Nanobody substitutions against a PilT domain protein

The target was a PilT protein domain-containing protein from candidate division WS6 bacterium 34_10.

Target sequence: MNTVYLDTNIFMNILTDRNLKSISIDEIKPFLETSSVYMSTLSVHIAYYVLKIKPNSDIDRKVRDFLSLINLVDLDASIINKALKSYITDFEDTLQYYSAISEQCEYILTRDIKDFEKLKRNIPSEIEIAMDLKTIN

Starting nanobody (VHH) sequence: DVQLQASGGGSVQAGGSLRLSCVASQNIYIFNNMGWYRQVPGSQRERVALIKNDGTKYAGSVEGRFTISRDNAKNSIYLQMNNLKPEDSAVYYCRADLPIAYWGQGTQVTVSS

The two are predicted to dock like this:
Amino acid sequence: MNTVYLDTNIFMNILTDRNLKSISIDEIKPFLETSSVYMSTLSVHIAYYVLKIKPNSDIDRKVRDFLSLINLVDLDASIINKALKSYITDFEDTLQYYSAISEQCEYILTRDIKDFEKLKRNIPSEIEIAMDLKTIN
Amino acid sequence: DVQLQASGGGSVQAGGSLRLSCVASQNIYIFNNMGWYRQVPGSQRERVALIKNDGTKYAGSVEGRFTISRDNAKNSIYLQMNNLKPEDSAVYYCRADLPIAYWGQGTQVTVSS
């Protein structure tokens, strides 16, 4: 069993079904049965704000269903403070990176592999950056 | 509204065994995963063991010595700790996720040389 942090962008693509090159809900659901998948509470805020999600809409139900299958990492003051003290320009990805560290995840699943590899060079950890589910199995 | 009650800590000699129990206030089949964490003063809580469906995961330092298990009928998870070492001394916490983390209050384990 693996521990995996899910990048906000993959979550957003799952919700909107608009990027055929990204991981779909049908691909990730079987993976969720055998792996512990984590996502920041920040990602939930971003989804509701960016997509203007209303209570009882179809996408609201999709979010609620997806959340029942994953684990949330609190975005707390400690994670914020670490990101602020880093002075790294990509603040949102830095928050995610520190969130994956705080939860002791083995992998970050992302399409933005270069961005997270750059973060890993600046903030060393044992976390592996993976672009697809096959890399984690 | 989810409450977790951890118990079974205590003092043992090195090489000894303990069994921790964690009882949930709700049916545990609803949680995405459950686990045991431990903390020594001044350090971050470290993950010791996870259980999800039939799958388990252990920290490298406890693999082969510790076993996580669950009993849905008793709304409980357990940690069987064998061949205990002084470095296993910590406060042990149980955790459940749905989707937020719920924590038990912890139980102290002390292993003497």

The site brought together four stretches of the target: the N-terminus at Met1 and Thr3, Leu32 to Tyr38, Leu67 to Leu72, and Ser102 to Glu106. The middle two each ran from a helix into a strand. Numbering is sequential along each chain and follows no antibody scheme. All structures were predicted, and every verdict on binding was computed from them rather than measured.

The first design carried Asn32Gly in CDR1. The asparagine had hydrogen-bonded to the backbone of target Ser68 and Ile70 and rested against Leu69. The substitution was predicted to be strongly deleterious. No reliable binding pose emerged, which suggested that the side chain's backbone bonds helped anchor CDR1.

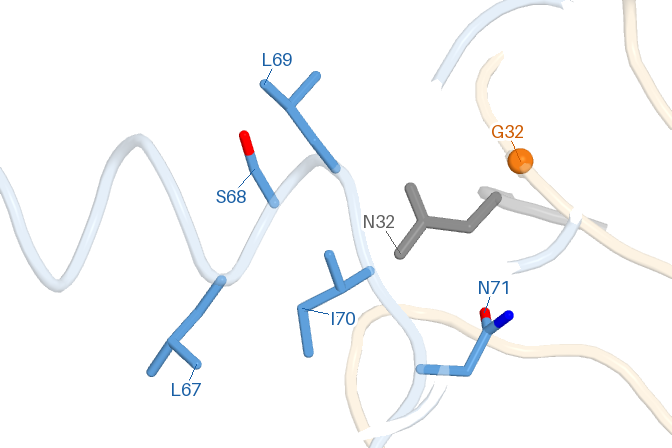
Asn32Gly overlaid on the earlier pose, with the old side chain gray, the new residue orange and target Leu67 to Asn71 blue. Each close-up shows one of several predicted models, with close polar atoms joined by dashes; the text counts only contacts that most of the models share.

Lys52Gly changed a CDR2 lysine that lay against target Met1, Glu33 and Ser35 and hydrogen-bonded to the backbone of Leu32. This design was a far poorer predicted binder than the start. It could not be placed with confidence, probably because glycine offered neither the long aliphatic stem nor the terminal amine.

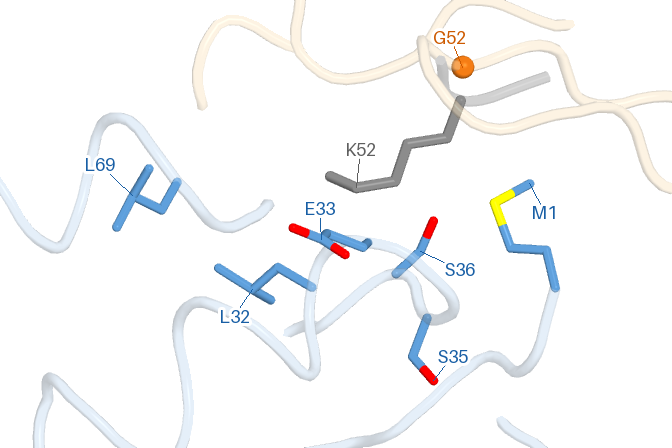
Lys52Gly near target Met1, Leu32, Glu33 and Ser35.

Leu50Ala in CDR2 came together with Arg95Ser in CDR3. The leucine had touched target Met1, and the arginine had formed a salt bridge with target Glu103. Relative to the start, the pair was predicted to be highly deleterious. The pose became uncertain, and the cause could have been lost nonpolar contact, lost charge pairing or both.

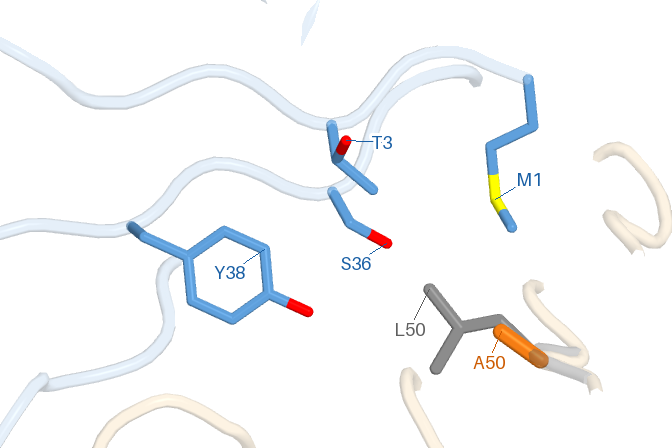
Leu50Ala overlaid on the earlier pose, with target Met1, Thr3, Ser36 and Tyr38.

Lys52Gln put a neutral amide in place of the lysine that reached the backbone of target Leu32. The result was a much poorer predicted binder than the start, with no dependable pose. Glutamine can also donate hydrogen bonds, so lysine's extra reach or positive charge seemed to matter.

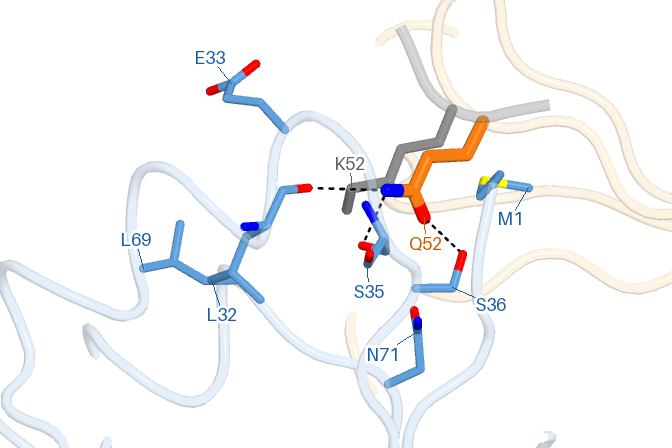
Lys52Gln beside target Met1, Leu32, Glu33 and Ser35.

Pro99Ala altered a CDR3 proline that sat against target Leu67, Ile70 and Leu72 and shared a main-chain hydrogen bond with Leu72. It was predicted to be deleterious compared with the start. Alanine kept that bond but lost the packing, while binder Asn33 gained a hydrogen bond to target Ser36. The ring probably supplied both nonpolar surface and a useful backbone restraint.

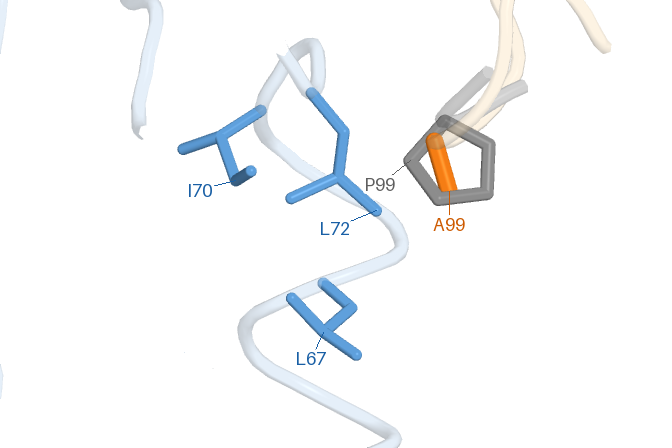
Pro99Ala with target Leu67, Ile70 and Leu72.

Gly55Tyr added a side chain in CDR2 where glycine had only grazed target Met1. This design was a better predicted binder than the start and became the best design so far. The tyrosine lay against target Met1 and Thr34, and its ring likely covered surface that glycine had left open. Tyr55 was carried forward.

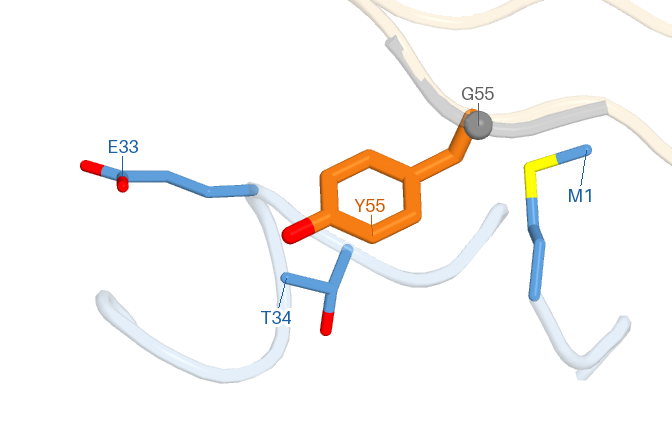
Gly55Tyr with target Met1, Glu33 and Thr34.

On that background, Pro99Trp replaced the proline, which here touched target Leu67 and Leu72 and bonded to the latter's backbone. A poorer predicted binder resulted. Tryptophan retained those contacts, and binder Asn32 gained a hydrogen bond to target Asn71, so the contacts did not explain the decline. Loss of proline's rigidity would fit both this result and the alanine one.

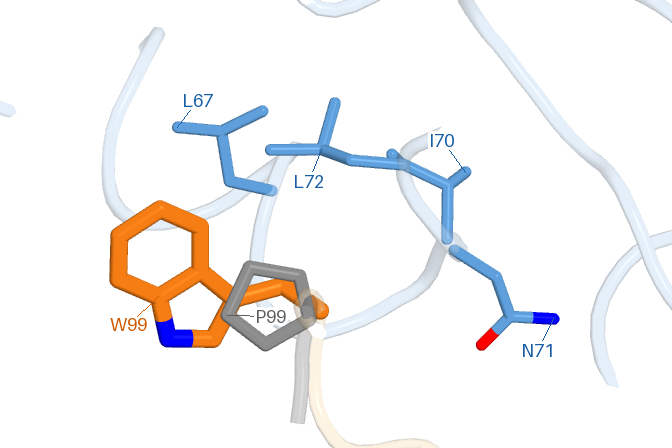
Pro99Trp near target Leu67, Ile70, Asn71 and Leu72.

Arg95Asn changed only the binder arginine paired with target Glu103. Against the best design so far, it was predicted to be severely deleterious, and no trustworthy pose was found. Short, neutral asparagine cannot form a salt bridge, which pointed to that charge pair as an anchor.

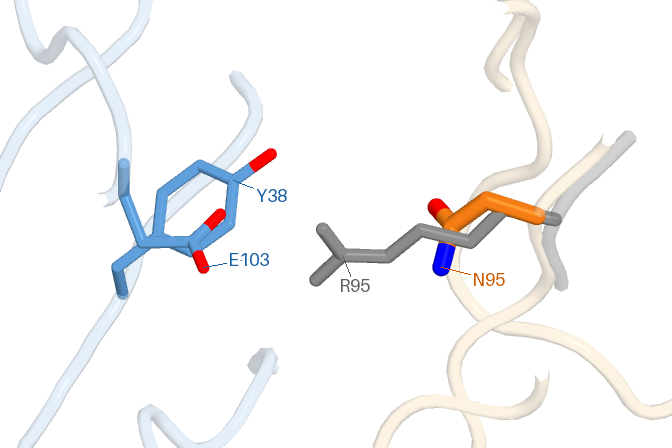
Arg95Asn with target Tyr38 and Glu103.

Asn33Thr exchanged a CDR1 asparagine that, in the Tyr55 design, hydrogen-bonded to target Ser36 and Tyr38. The substitution was predicted to be beneficial and joined Tyr55 in the best design so far. Threonine bonded to target Ser36 and Asn71, while binder Lys52 gained a bond to the backbone of target Ser35 and lost contact with Met1. The compact hydroxyl side chain may have been better placed to link the two target strands.

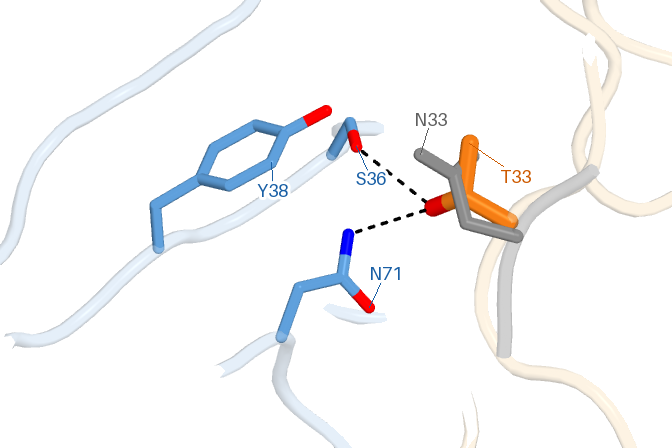
Asn33Thr with target Ser36, Tyr38 and Asn71.

Leu50Glu and Pro99Asp introduced two acids, one where leucine met target Met1 and one where proline met target Leu67 and Leu72. This was a far poorer predicted binder than the best design so far, and its placement was unresolved. Burying carboxylates against nonpolar side chains was a plausible cost, though the two effects could not be separated.

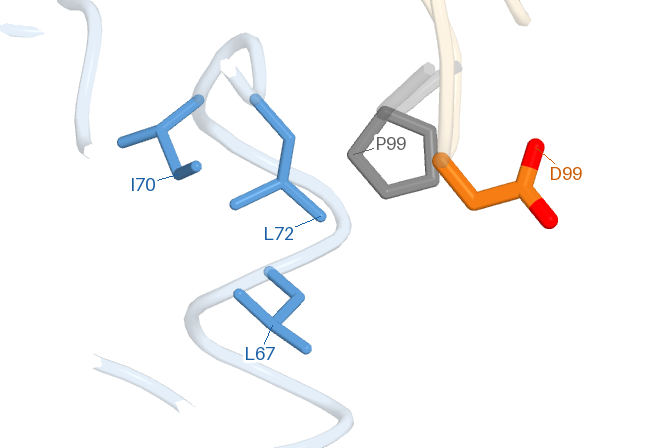
Pro99Asp overlaid on the earlier pose, with target Leu67, Ile70 and Leu72.

Lys52Met swapped the lysine for an uncharged chain of similar size. At this stage the lysine bonded to the backbone of target Leu32 and Ser35 and leaned on Glu33. The change was predicted to be strongly deleterious. Methionine touched target Met1, Thr34, Ser35 and Ser36 but made neither hydrogen bond. Taken with glycine and glutamine, this implied that the position needed a charged amine on a long stem.

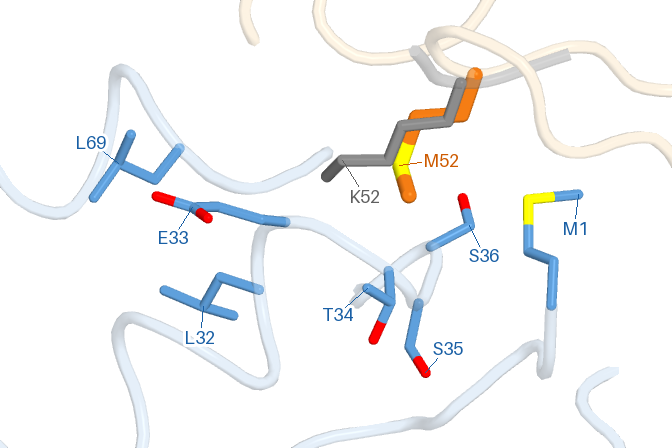
Lys52Met among target Met1 and Leu32 to Ser36.

Tyr55Arg was combined with Pro99Leu. The tyrosine had covered target Met1 and Thr34, and the proline had contacted target Leu67 and Leu72. Together they gave a poorer predicted binder than the best design so far. Both new residues kept the same partners, while binder Lys52 regained target Met1 and binder Lys57 lost target Thr3. These small shifts offered no clear explanation. Removing proline again may have contributed, but so may the arginine.

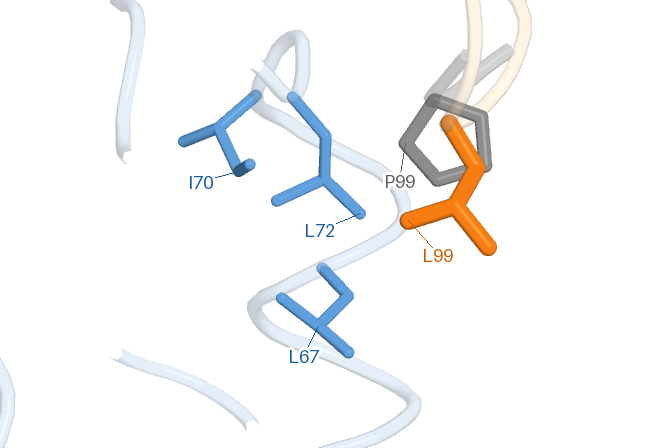
Pro99Leu beside target Leu67, Ile70 and Leu72.

Asp97Asn and Leu98Lys changed adjacent CDR3 residues. The aspartate had rested on target Asn71, and the leucine had only brushed target Ser68. The pair was predicted to be beneficial, and both joined Thr33 and Tyr55 in the best design so far. Their own contacts were unchanged. Binder Lys52 regained target Met1 but lost its bond to the Ser35 backbone, binder Arg47 lost its bond to the target Glu103 backbone, and binder Lys57 left target Thr3. The contacts did not account for the gain. A more positive binder may have suited a site bearing several glutamates, but neither substitution was tested alone.

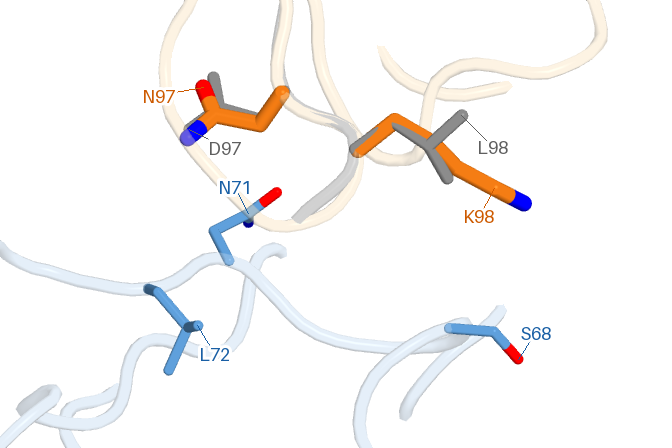
Asp97Asn and Leu98Lys with target Ser68, Asn71 and Leu72.

Asn32Tyr was paired with Ile100Pro in CDR3. The asparagine still bonded to the backbone of target Ser68 and Ile70 and touched Leu69, whereas the isoleucine scarcely reached target Leu72. The design was a much poorer predicted binder than the best design so far. Tyrosine kept only the Leu69 contact, and the new proline had no stable partner. Binder Pro99 lost its main-chain bond to target Leu72, and framework Tyr37 lost a bond to target Glu103. Gains elsewhere, including a bond from binder Asn97 to target Asn71, apparently could not offset the missing backbone bonds. Either substitution could have been responsible.

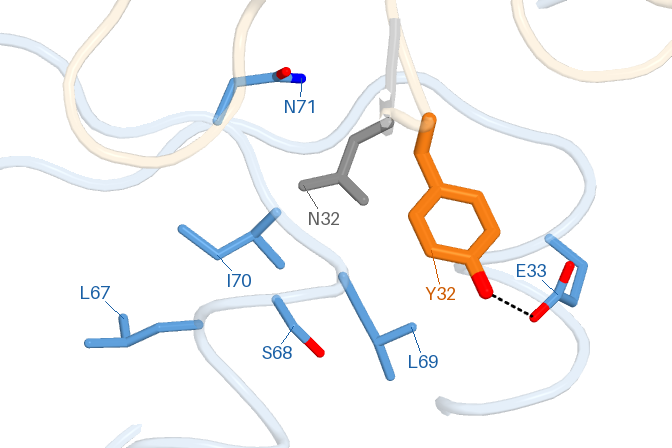
Asn32Tyr near target Glu33 and Leu67 to Asn71.

Leu50Arg placed a long, positive side chain where leucine had contacted target Met1. Compared with the best design so far, it was predicted to be highly deleterious. Arginine engaged target Tyr38 and Glu103 through hydrogen bonds and a salt bridge to the glutamate. However, neither it nor binder Lys52 now touched target Met1, and binder Arg47 lost its packing against target Thr3. The new polar contacts seemed a poor trade for a close fit around the target's N-terminus.

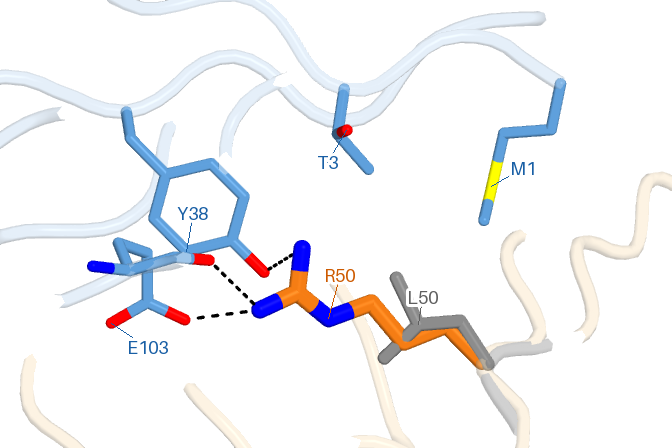
Leu50Arg with target Met1, Thr3, Tyr38 and Glu103.

The best design overall carried Asn33Thr, Gly55Tyr, Asp97Asn and Leu98Lys. It was a far better predicted binder than the start, with a confidently modelled interface.

Final sequence: DVQLQASGGGSVQAGGSLRLSCVASQNIYIFNTMGWYRQVPGSQRERVALIKNDYTKYAGSVEGRFTISRDNAKNSIYLQMNNLKPEDSAVYYCRANKPIAYWGQGTQVTVSS

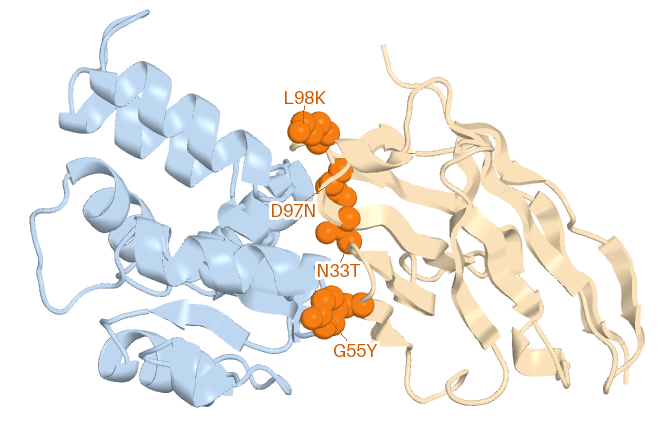
The final complex, with the target pale blue, the binder pale orange and side chains differing from the start as orange spheres.

The predictions favored three polar anchors on the binder: Asn32 for the backbone of target Ser68 and Ile70, Lys52 for the backbone of target Leu32, and Arg95 for the charge of target Glu103. Around target Met1 they favored nonpolar and aromatic surface from binder Leu50 and Tyr55. They also preferred a small hydroxyl side chain at binder position 33, linking target Ser36 and Asn71, and proline at binder position 99, against target Leu67 and Leu72. Binder Asn97 and Lys98 were favored as a pair. Binder Arg47 and Lys57 met target Gln104 and Glu106, respectively, but were never varied.

The predictions argued against shortening or neutralizing the two basic anchors, giving up the backbone bonds of binder Asn32, placing a charge at binder position 50, or replacing binder Pro99 with either a smaller or a bulkier residue.